Researcher: The target is carbon monoxide dehydrogenase subunit G from Micrococcaceae.

Target sequence: MPVVEESVVIPRPPQEVFDLLSNFDNVAVYDSSVTSSEQVGEGPTKVGTRGRGTSKVMGRHFDWTVEVTEFDPPRRMVSRSVEGKLDFTLTFTLEPADGGTRVTQRIDAASGLGGIFGKLADPLVERAQGRTVRANLETLAEWMAEHPQP

Starting nanobody, numbered sequentially along its chain: QVQLVESGGGPVEAGGSLRLSCAASGRTDSTVFYAWFRQAPGKEREFLSVLLWSTGSASIADSVKGRFTMSRDPAKITVYLQMNGLKPEDTAVYYCAATPIVNPLYLAIEEGYGDWGQGTQVTVSS

In silico complex, binder last:
Amino acid sequence: MPVVEESVVIPRPPQEVFDLLSNFDNVAVYDSSVTSSEQVGEGPTKVGTRGRGTSKVMGRHFDWTVEVTEFDPPRRMVSRSVEGKLDFTLTFTLEPADGGTRVTQRIDAASGLGGIFGKLADPLVERAQGRTVRANLETLAEWMAEHPQP
Amino acid sequence: QVQLVESGGGPVEAGGSLRLSCAASGRTDSTVFYAWFRQAPGKEREFLSVLLWSTGSASIADSVKGRFTMSRDPAKITVYLQMNGLKPEDTAVYYCAATPIVNPLYLAIEEGYGDWGQGTQVTVSS
Repeated sequence: MPVVEESVVIPRPPQEVFDLLSNFDNVAVYDSSVTSSEQVGEGPTKVGTRGRGTSKVMGRHFDWTVEVTEFDPPRRMVSRSVEGKLDFTLTFTLEPADGGTRVTQRIDAASGLGGIFGKLADPLVERAQGRTVRANLETLAEWMAEHPQP
Repeated sequence: QVQLVESGGGPVEAGGSLRLSCAASGRTDSTVFYAWFRQAPGKEREFLSVLLWSTGSASIADSVKGRFTMSRDPAKITVYLQMNGLKPEDTAVYYCAATPIVNPLYLAIEEGYGDWGQGTQVTVSS
């Protein structure tokens, strides 16, 4: 059951969008809560690749680490939190669309919160949760518009 | 900008029960979630439960599911933690917290909360 799922169409080919999303060095470019991000280790992204970073929430910083669990370029990447306080699974799904790529980001709380996220009876709260994810995807689209392909 | 005052802690024998209260005051109208955390000596703060204020729906951490429940009284702007079947390992300072954040990634970590009570001690003797 999804916790938060939002989509945006980005006017670029799926491979270009996927290459940006799958590089953990780029998370801070589009996710407004992330202050730094990088891939752990070297080499191309694949199942088992880890990313790490720092986020700022409520004026406080905390570190996170994720690990890629599914990797199917240019269509799909799944990562899960490891080694930190966060407990989530994040899915990017990319589909061709008129004018480019439809990017869908899904965030699942993996444990401890399932009852609240599966049973929210307040549609205004659900919409507010979605706005953050949508804003991040729109920032990615704006960044890509400012950085044309080589 | 939200003040939180916990009460109801104290000594209790193993197998016993306590109900903790957290009264909220100040600018509570922006609060979306209330939570309970605890901190045992020498350990990090542990998430226990979170409640959506608008509906009273709550989620309980797996480690205490079946023993602890969270609830609210909207007339008193108060949340509760009912703790049953208490064990010596439940000995900790228990904290109430509040946040206006709606992002689900941050609701089970202390960094997601900007307003905290000063805590109430629970001591479970064997």

Modeller: Every structure and outcome here comes from computed predictions and comparisons between them, not from measurement.

Researcher: What do Val50Leu, Pro104Phe and Gly112Ala do for the nanobody?

Modeller: This mutant is predicted to bind better and becomes the running best. In the binder's CDR3 loop, Pro104 lies against target Val4 and Phe117. Phenylalanine keeps Val4, reaches target Ile107, Ala109 and Gln129, and hydrogen-bonds to Gln129 through its backbone. Binder Ala112 gains target Phe62, while Leu50 stays on target Ile116. Added nonpolar contact probably helps, though no single mutation can take the credit.

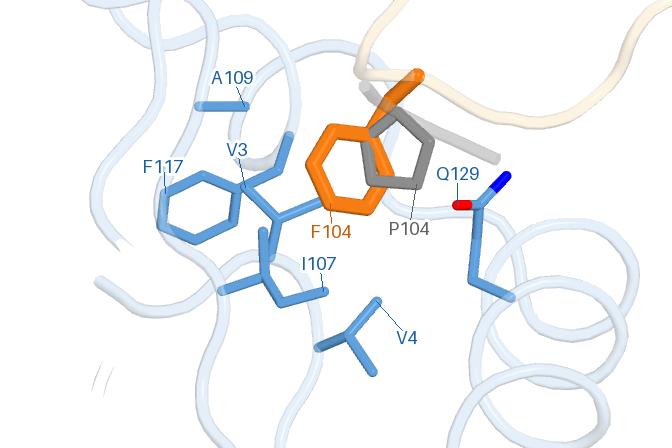
Pro104Phe near target Val4, Ile107, Ala109 and Gln129, with the old side chain gray, the new one orange and target residues blue. Only one of the repeated predictions is pictured each time, with dashes for its possible hydrogen bonds; some don't hold up in repeat predictions, and the text doesn't count them.

Researcher: What about Phe33Leu, Ser59Glu and Glu111Tyr?

Modeller: The mutant ranks far lower and cannot be placed reliably on the target. In the running best, Ser59 hydrogen-bonds to the backbone of target Leu113, Glu111 forms a salt bridge with target Lys85, and Phe33 only grazes target Leu120. Disrupting either polar contact could be responsible.

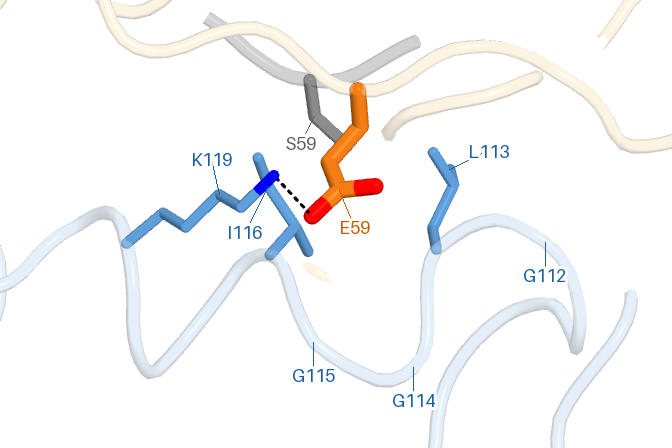
Ser59Glu beside target Leu113, Ile116 and Lys119.

Researcher: And Ala58Thr, Ile109Gln and Glu111Arg?

Modeller: These are predicted to be very damaging, leaving no dependable pose. Binder Ala58 has no lasting contact, but Ile109 rests against target Phe62, Lys85 and Leu86. Glutamine makes that position polar, and arginine at 111 would put a positive charge by the target's lysine. Both are plausible costs.

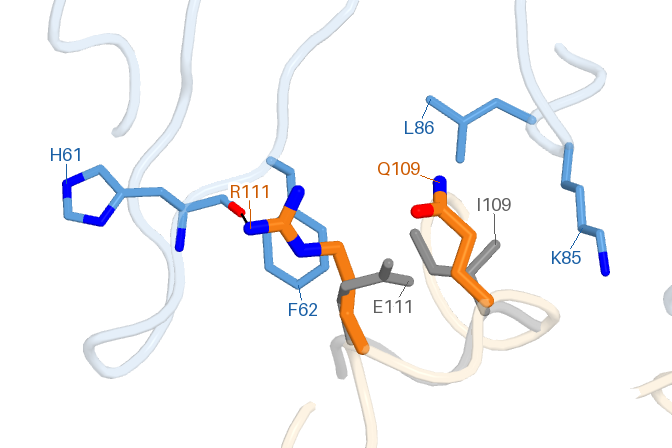
Glu111Arg and Ile109Gln with target Phe62, Lys85 and Leu86.

Researcher: How do Tyr106His, Tyr113Trp and Gly114Asp fare, all in CDR3?

Modeller: This is expected to be a much weaker binder, and its placement is uncertain. Binder Tyr106 covers target Val57, Phe62 and Leu86, a hydrophobic patch that the smaller, more polar histidine may suit poorly. The other two positions only skim target Arg60 beforehand, but may contribute.

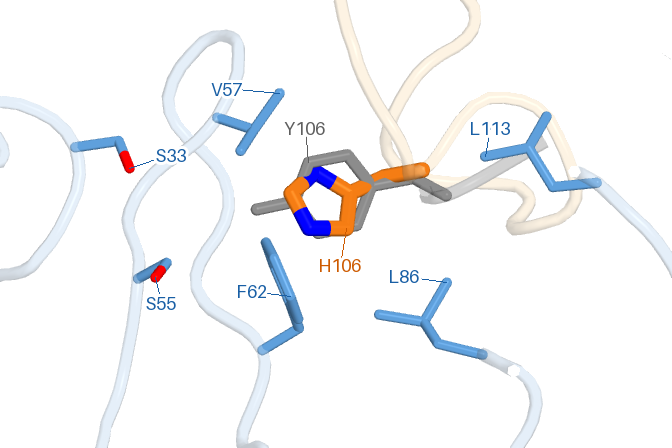
Tyr106His among target Val57, Phe62 and Leu86.

Researcher: What happens in CDR2 with Leu50Phe, Leu52Ile and Ala58Asn?

Modeller: The mutant ranks lower. Binder position 50 shifts from target Ile116 to Phe117, Ile52 keeps target Asp122 and Val125, and Asn58 scarcely reaches target Leu120. Binder Val102 loses its backbone hydrogen bond to target Gln129, but other hydrogen bonds appear, so the contacts give no clear explanation.

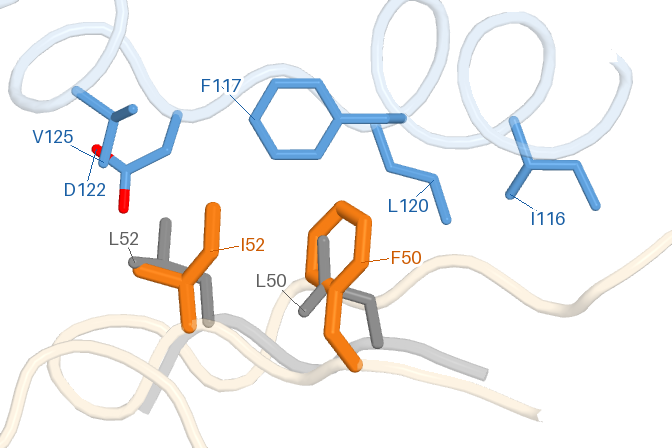
Leu52Ile and Leu50Phe near target Ile116, Phe117, Asp122 and Val125.

Researcher: What of Ser54Leu, Ser59Phe, Phe104Glu and Gly114Thr?

Modeller: That mutant is predicted to bind worse. Binder Glu104 leaves target Val4, Ile107 and Ala109 and hydrogen-bonds to the target backbone from Gly115 to Phe117. Binder Phe59 still meets target Leu113 but lacks serine's hydrogen bond. Binder Leu54 finds no steady partner, and Thr114 leans on target Arg60. The new contacts apparently fail to repay those lost.

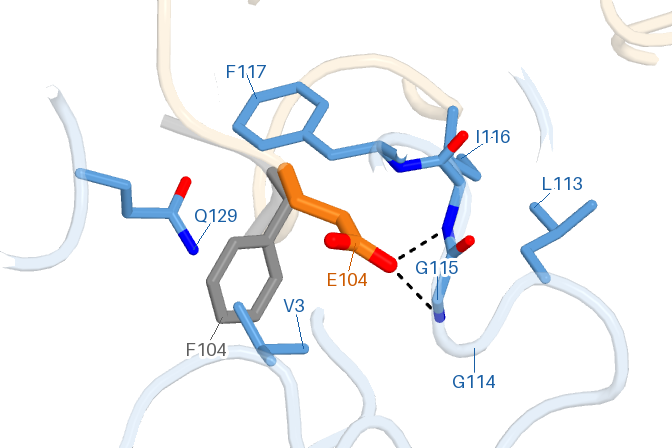
Phe104Glu with target Val3, Gly115, Ile116, Phe117 and Gln129.

Researcher: And Val102Asp, Ala112Gly and Gly114Ser?

Modeller: A weaker binder is expected. Binder Asp102 keeps the backbone hydrogen bond to target Gln129 and adds target Ala128, while Ser114 stays marginal. Glycine at 112 gives up target Phe62, and binder Ser57 loses target Leu120. Removing alanine's methyl group may be the cost, although that change is not isolated.

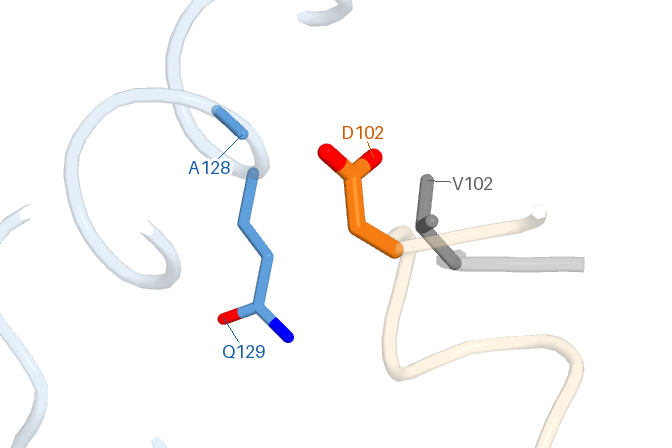
Val102Asp beside target Ala128 and Gln129.

Researcher: How about Ser54Gly, Ser57Lys, Phe104Asp and Tyr106His?

Modeller: Together they are predicted to be severely damaging. Binder Asp104 makes only glancing contacts, and His106 keeps target Phe62 and Leu86 but loses Val57. Between them, Leu105 loses target Phe88. Contacts at binder positions 54 and 57 change little, which points to a loosened hydrophobic grip by CDR3.

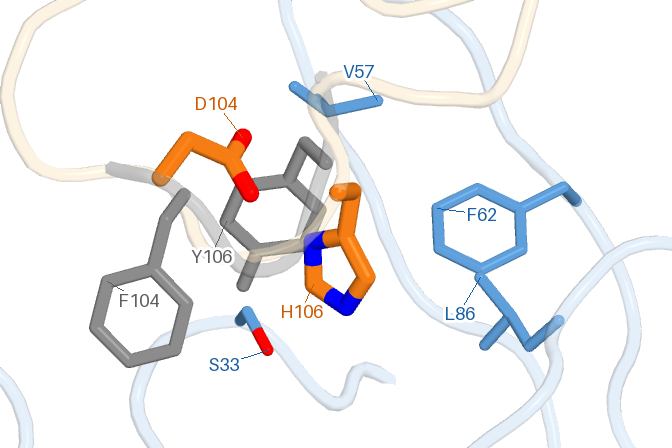
Phe104Asp and Tyr106His near target Val57, Phe62 and Leu86, with the old binder laid onto the new pose.

Researcher: What do Pro100Asp, Ala108Asn and Gly114Ser do?

Modeller: The mutant ranks far lower. Binder position 100 trades target Met58 for a salt bridge with target Arg60, Asn108 stays on target Leu113, and Ser114 remains peripheral. Meanwhile, binder Leu52 and Ser57 lose their hold on target Leu120, Asp122 and Val125. The binder may shift in a way that gains charge pairing at CDR2's expense.

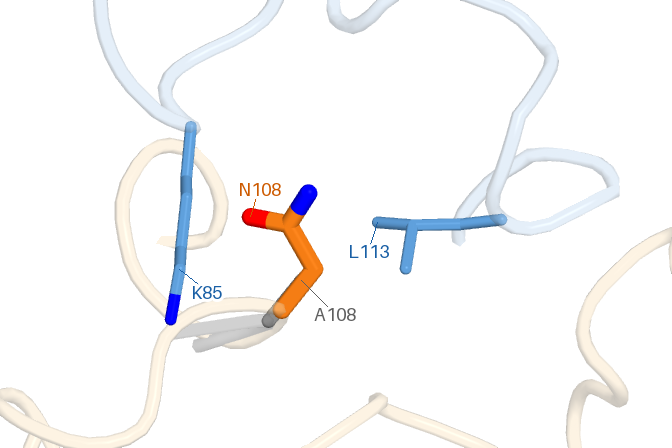
Ala108Asn with target Lys85 and Leu113.

Researcher: And Phe33Tyr, Ala58Trp and Glu111Met?

Modeller: This one is predicted to bind worse. Binder Tyr33 reaches target Phe117, while Trp58 finds no stable contact. Binder Met111 keeps target Phe62 and gains a backbone hydrogen bond to target Arg60, but the salt bridges from both 111 and neighbouring Glu110 to target Lys85 disappear. That suggests the charge matters here.

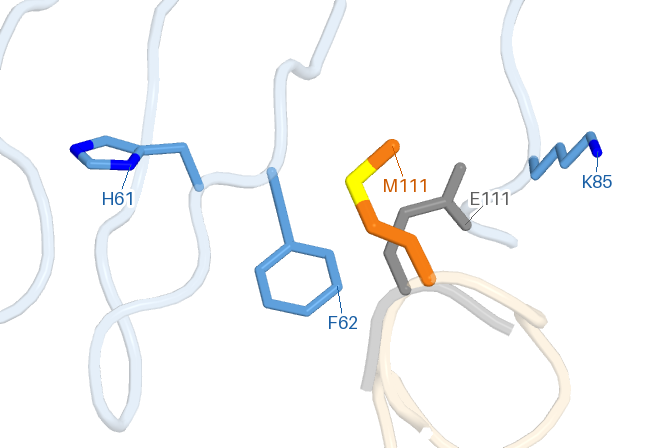
Glu111Met beside target His61, Phe62 and Lys85.

Researcher: What about Phe104Tyr, Ala108Met and Tyr113Ser?

Modeller: A much weaker binder is expected, with no trustworthy pose to explain why. Tyrosine adds a hydroxyl where binder Phe104 meets target Val4 and Ile107, methionine adds bulk where Ala108 meets target Leu113, and serine removes a ring near target Arg60. Crowding or a buried polar group is only a guess.

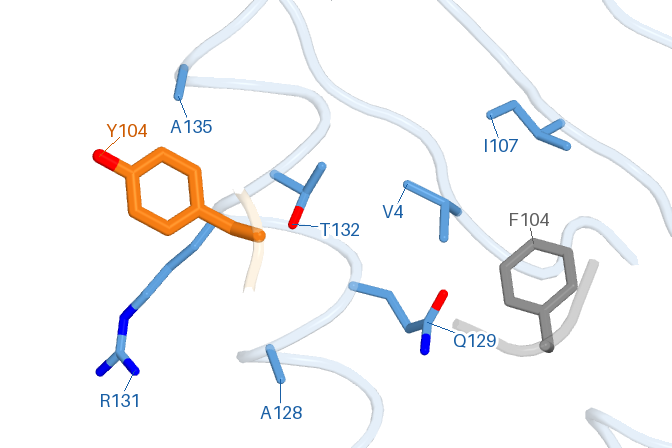
Phe104Tyr laid onto the earlier design's pose, near target Val4, Ile107 and Gln129.

Researcher: How do Leu52Lys, Ile109Glu and Ala112Lys compare?

Modeller: The mutant ranks far lower and settles into no convincing position. Each mutation puts a charge in place of a nonpolar contact: binder Leu52 meets target Asp122 and Val125, while Ile109 and Ala112 both meet target Phe62. Burying charges is probably costly, even with opposite charges nearby on the target.

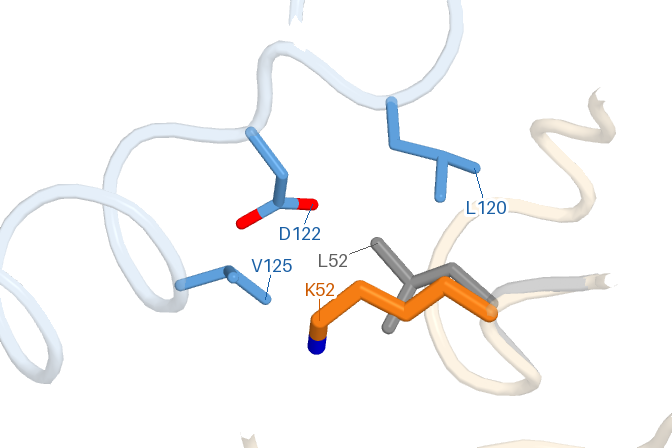
Leu52Lys laid onto the earlier design's pose, near target Leu120, Asp122 and Val125.

Researcher: And Leu52Tyr, Pro100Leu and Phe104Thr?

Modeller: These are predicted to be tolerated, ranking about level, so the running best stays. Binder Tyr52 retains target Asp122 and Val125, and Leu100 retains target Met58. Binder Thr104 gives up phenylalanine's nonpolar contacts but hydrogen-bonds to target Gln129. An aromatic ring at 104 therefore seems dispensable, at least in this combination.

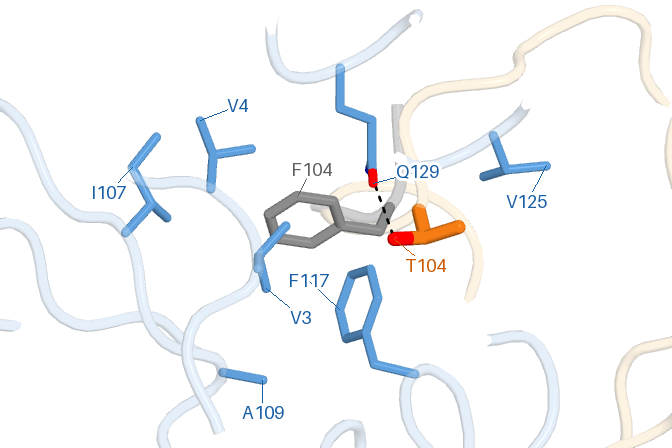
Phe104Thr among target Val4, Ile107, Ala109 and Gln129.

Researcher: What happens with Leu50Phe, Asn103Lys and Tyr106Trp?

Modeller: The mutant is predicted to bind far worse. Binder Trp106 keeps tyrosine's partners, Lys103 makes only faint contacts, and Phe50 again moves to target Phe117. However, binder Ile101, Phe104 and Leu105 lose target Val57, Ala109 and Phe88 respectively. The larger side chains may unseat their neighbours in CDR3.

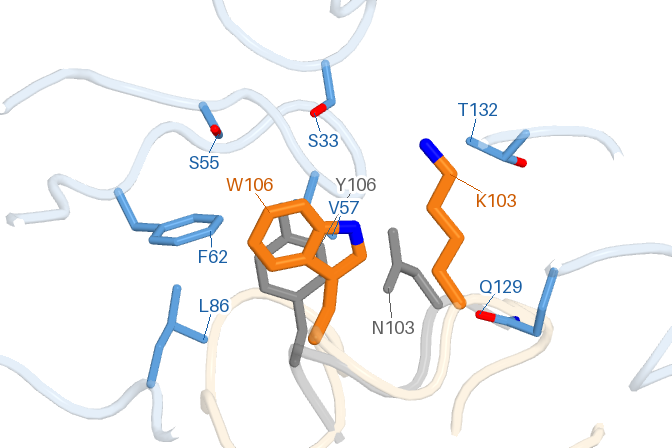
Tyr106Trp and Asn103Lys with target Val57, Phe62, Leu86 and Gln129.

Researcher: What of Ser59Arg, Glu110Gly and Glu111Lys?

Modeller: They are predicted to be highly damaging. Both binder glutamates lose their salt bridges to target Lys85. Binder Lys111 hydrogen-bonds with target Arg60 and His61 instead, and Arg59 bonds to the backbone of target Gly114 rather than Leu113. This fits a preference for acidic residues facing the target's lysine.

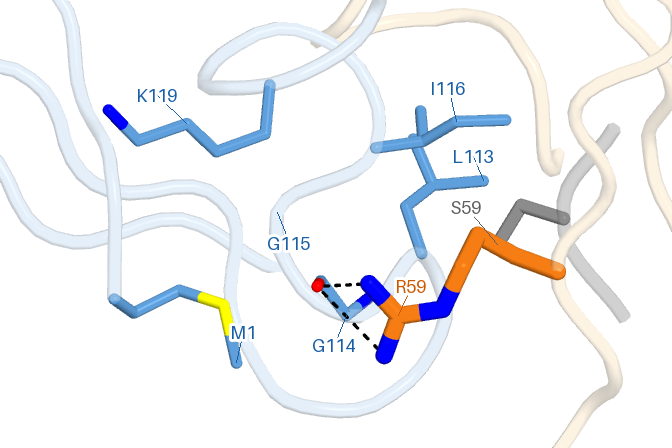
Ser59Arg near target Leu113, Gly114 and Ile116.

Researcher: And Val32Leu, Leu50Val and Leu52Ser?

Modeller: This mutant ranks higher and becomes the running best. Binder Ser52 hydrogen-bonds to target Asp122, which leucine's side chain cannot do. The restored Val50 meets target Leu120 instead of Ile116, and Leu32 in CDR1 only brushes the target. Binder Phe33 gains target Asp122 and Val125, and Ser57 bonds to the backbone of target Ala121. Smaller CDR2 side chains may let this target loop settle closer.

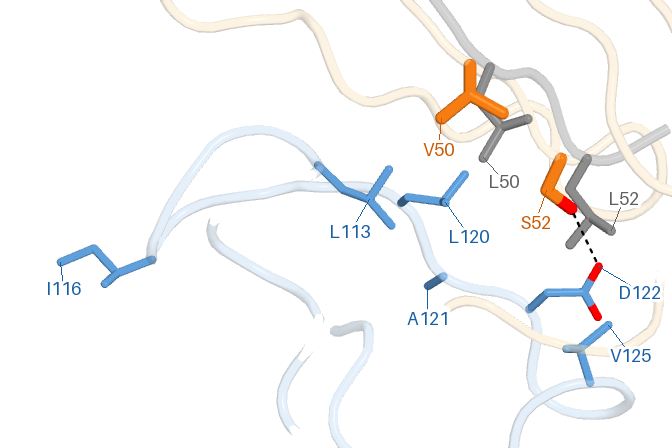
Leu52Ser and Leu50Val with target Ile116, Leu120, Asp122 and Val125.

Researcher: How about Ser52Leu, Ser57Ala, Pro100Asp and Asn103Asp?

Modeller: The result is expected to be a weaker binder. Binder positions 52, 57 and 103 lose their hydrogen bonds to target Asp122, Ala121 and Gln129 respectively, and Phe33 loses its new contacts. Binder Asp100 again pairs with target Arg60, which apparently does not compensate.

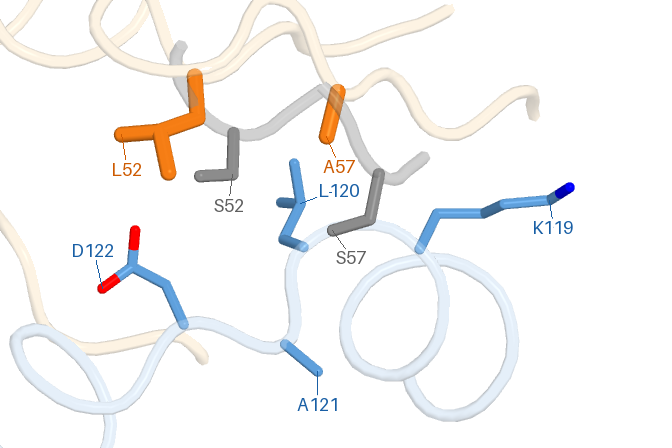
Ser52Leu and Ser57Ala beside target Leu120, Ala121 and Asp122.

Researcher: What do Asp29Phe, Tyr34Phe, Val102Asp and Gly114Ser do?

Modeller: They are predicted to be advantageous and are carried forward. Neither CDR1 position holds a target contact before or after, binder Asp102 lies against target Val125 and Ala128 as valine does, and Ser114 only grazes target Arg60. Binder Ala58 gains a backbone-to-backbone hydrogen bond with target Leu120, but contacts at the mutated sites do not explain the gain. Val102Asp and Gly114Ser also appear in a lower-ranking mutant, so context seems to matter.

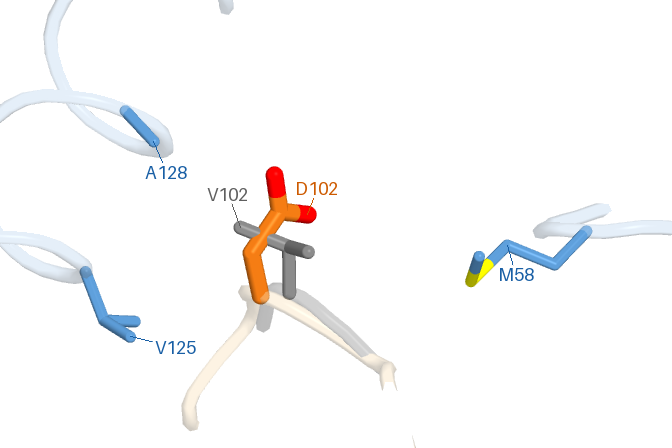
Val102Asp near target Met58, Val125 and Ala128.

Researcher: Which design is best overall?

Modeller: That last mutant, which is predicted to bind far better than the start, with a confidently modelled interface. It carries Asp29Phe, Val32Leu, Tyr34Phe, Leu52Ser, Val102Asp, Pro104Phe, Gly112Ala and Gly114Ser.

Final sequence: QVQLVESGGGPVEAGGSLRLSCAASGRTFSTLFFAWFRQAPGKEREFLSVLSWSTGSASIADSVKGRFTMSRDPAKITVYLQMNGLKPEDTAVYYCAATPIDNFLYLAIEEAYSDWGQGTQVTVSS

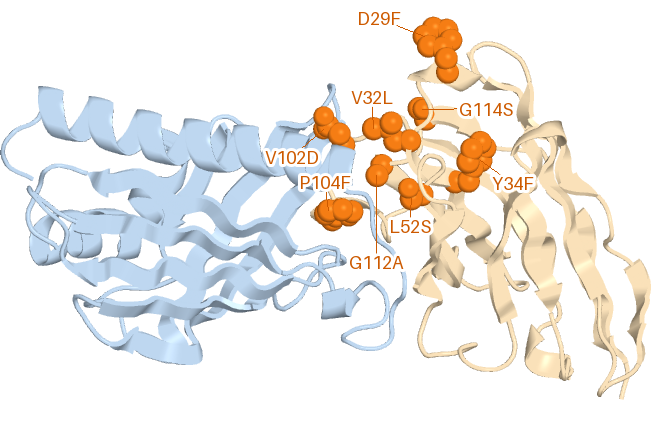
The whole final complex, with the target pale blue, the binder pale orange and side chains that differ from the start as orange spheres.

Researcher: So what does this target want from a binder?

Modeller: The predictions favor a largely hydrophobic CDR3 with an acidic edge. Binder Ile101, Tyr106 and Ile109 cover the patch around target Val57, Phe62 and Leu86, and Leu105 meets target Phe88 and Ile107. Binder Phe104 ends up among target Pro2, Val4, Leu120 and Val125, while Asn103 hydrogen-bonds to target Gln129. Binder Glu111 supplies the negative charge for target Lys85.

In CDR2, they favor small hydroxyl-bearing side chains. Binder Ser52 and Ser54 hydrogen-bond to target Asp122, and Thr55, Ser57 and Ser59 bond to the target's backbone at Leu113, Leu120 or Ala121.

They disfavor mutants with acids at binder positions 100 or 104, histidine or tryptophan at 106, polar or charged residues at 109, large residues at 59, or a replacement for Glu111. Because the mutations come in groups, each preference is an inference. A new salt bridge or hydrogen bond does not by itself signal better predicted binding, so weigh it against what the rest of the interface loses.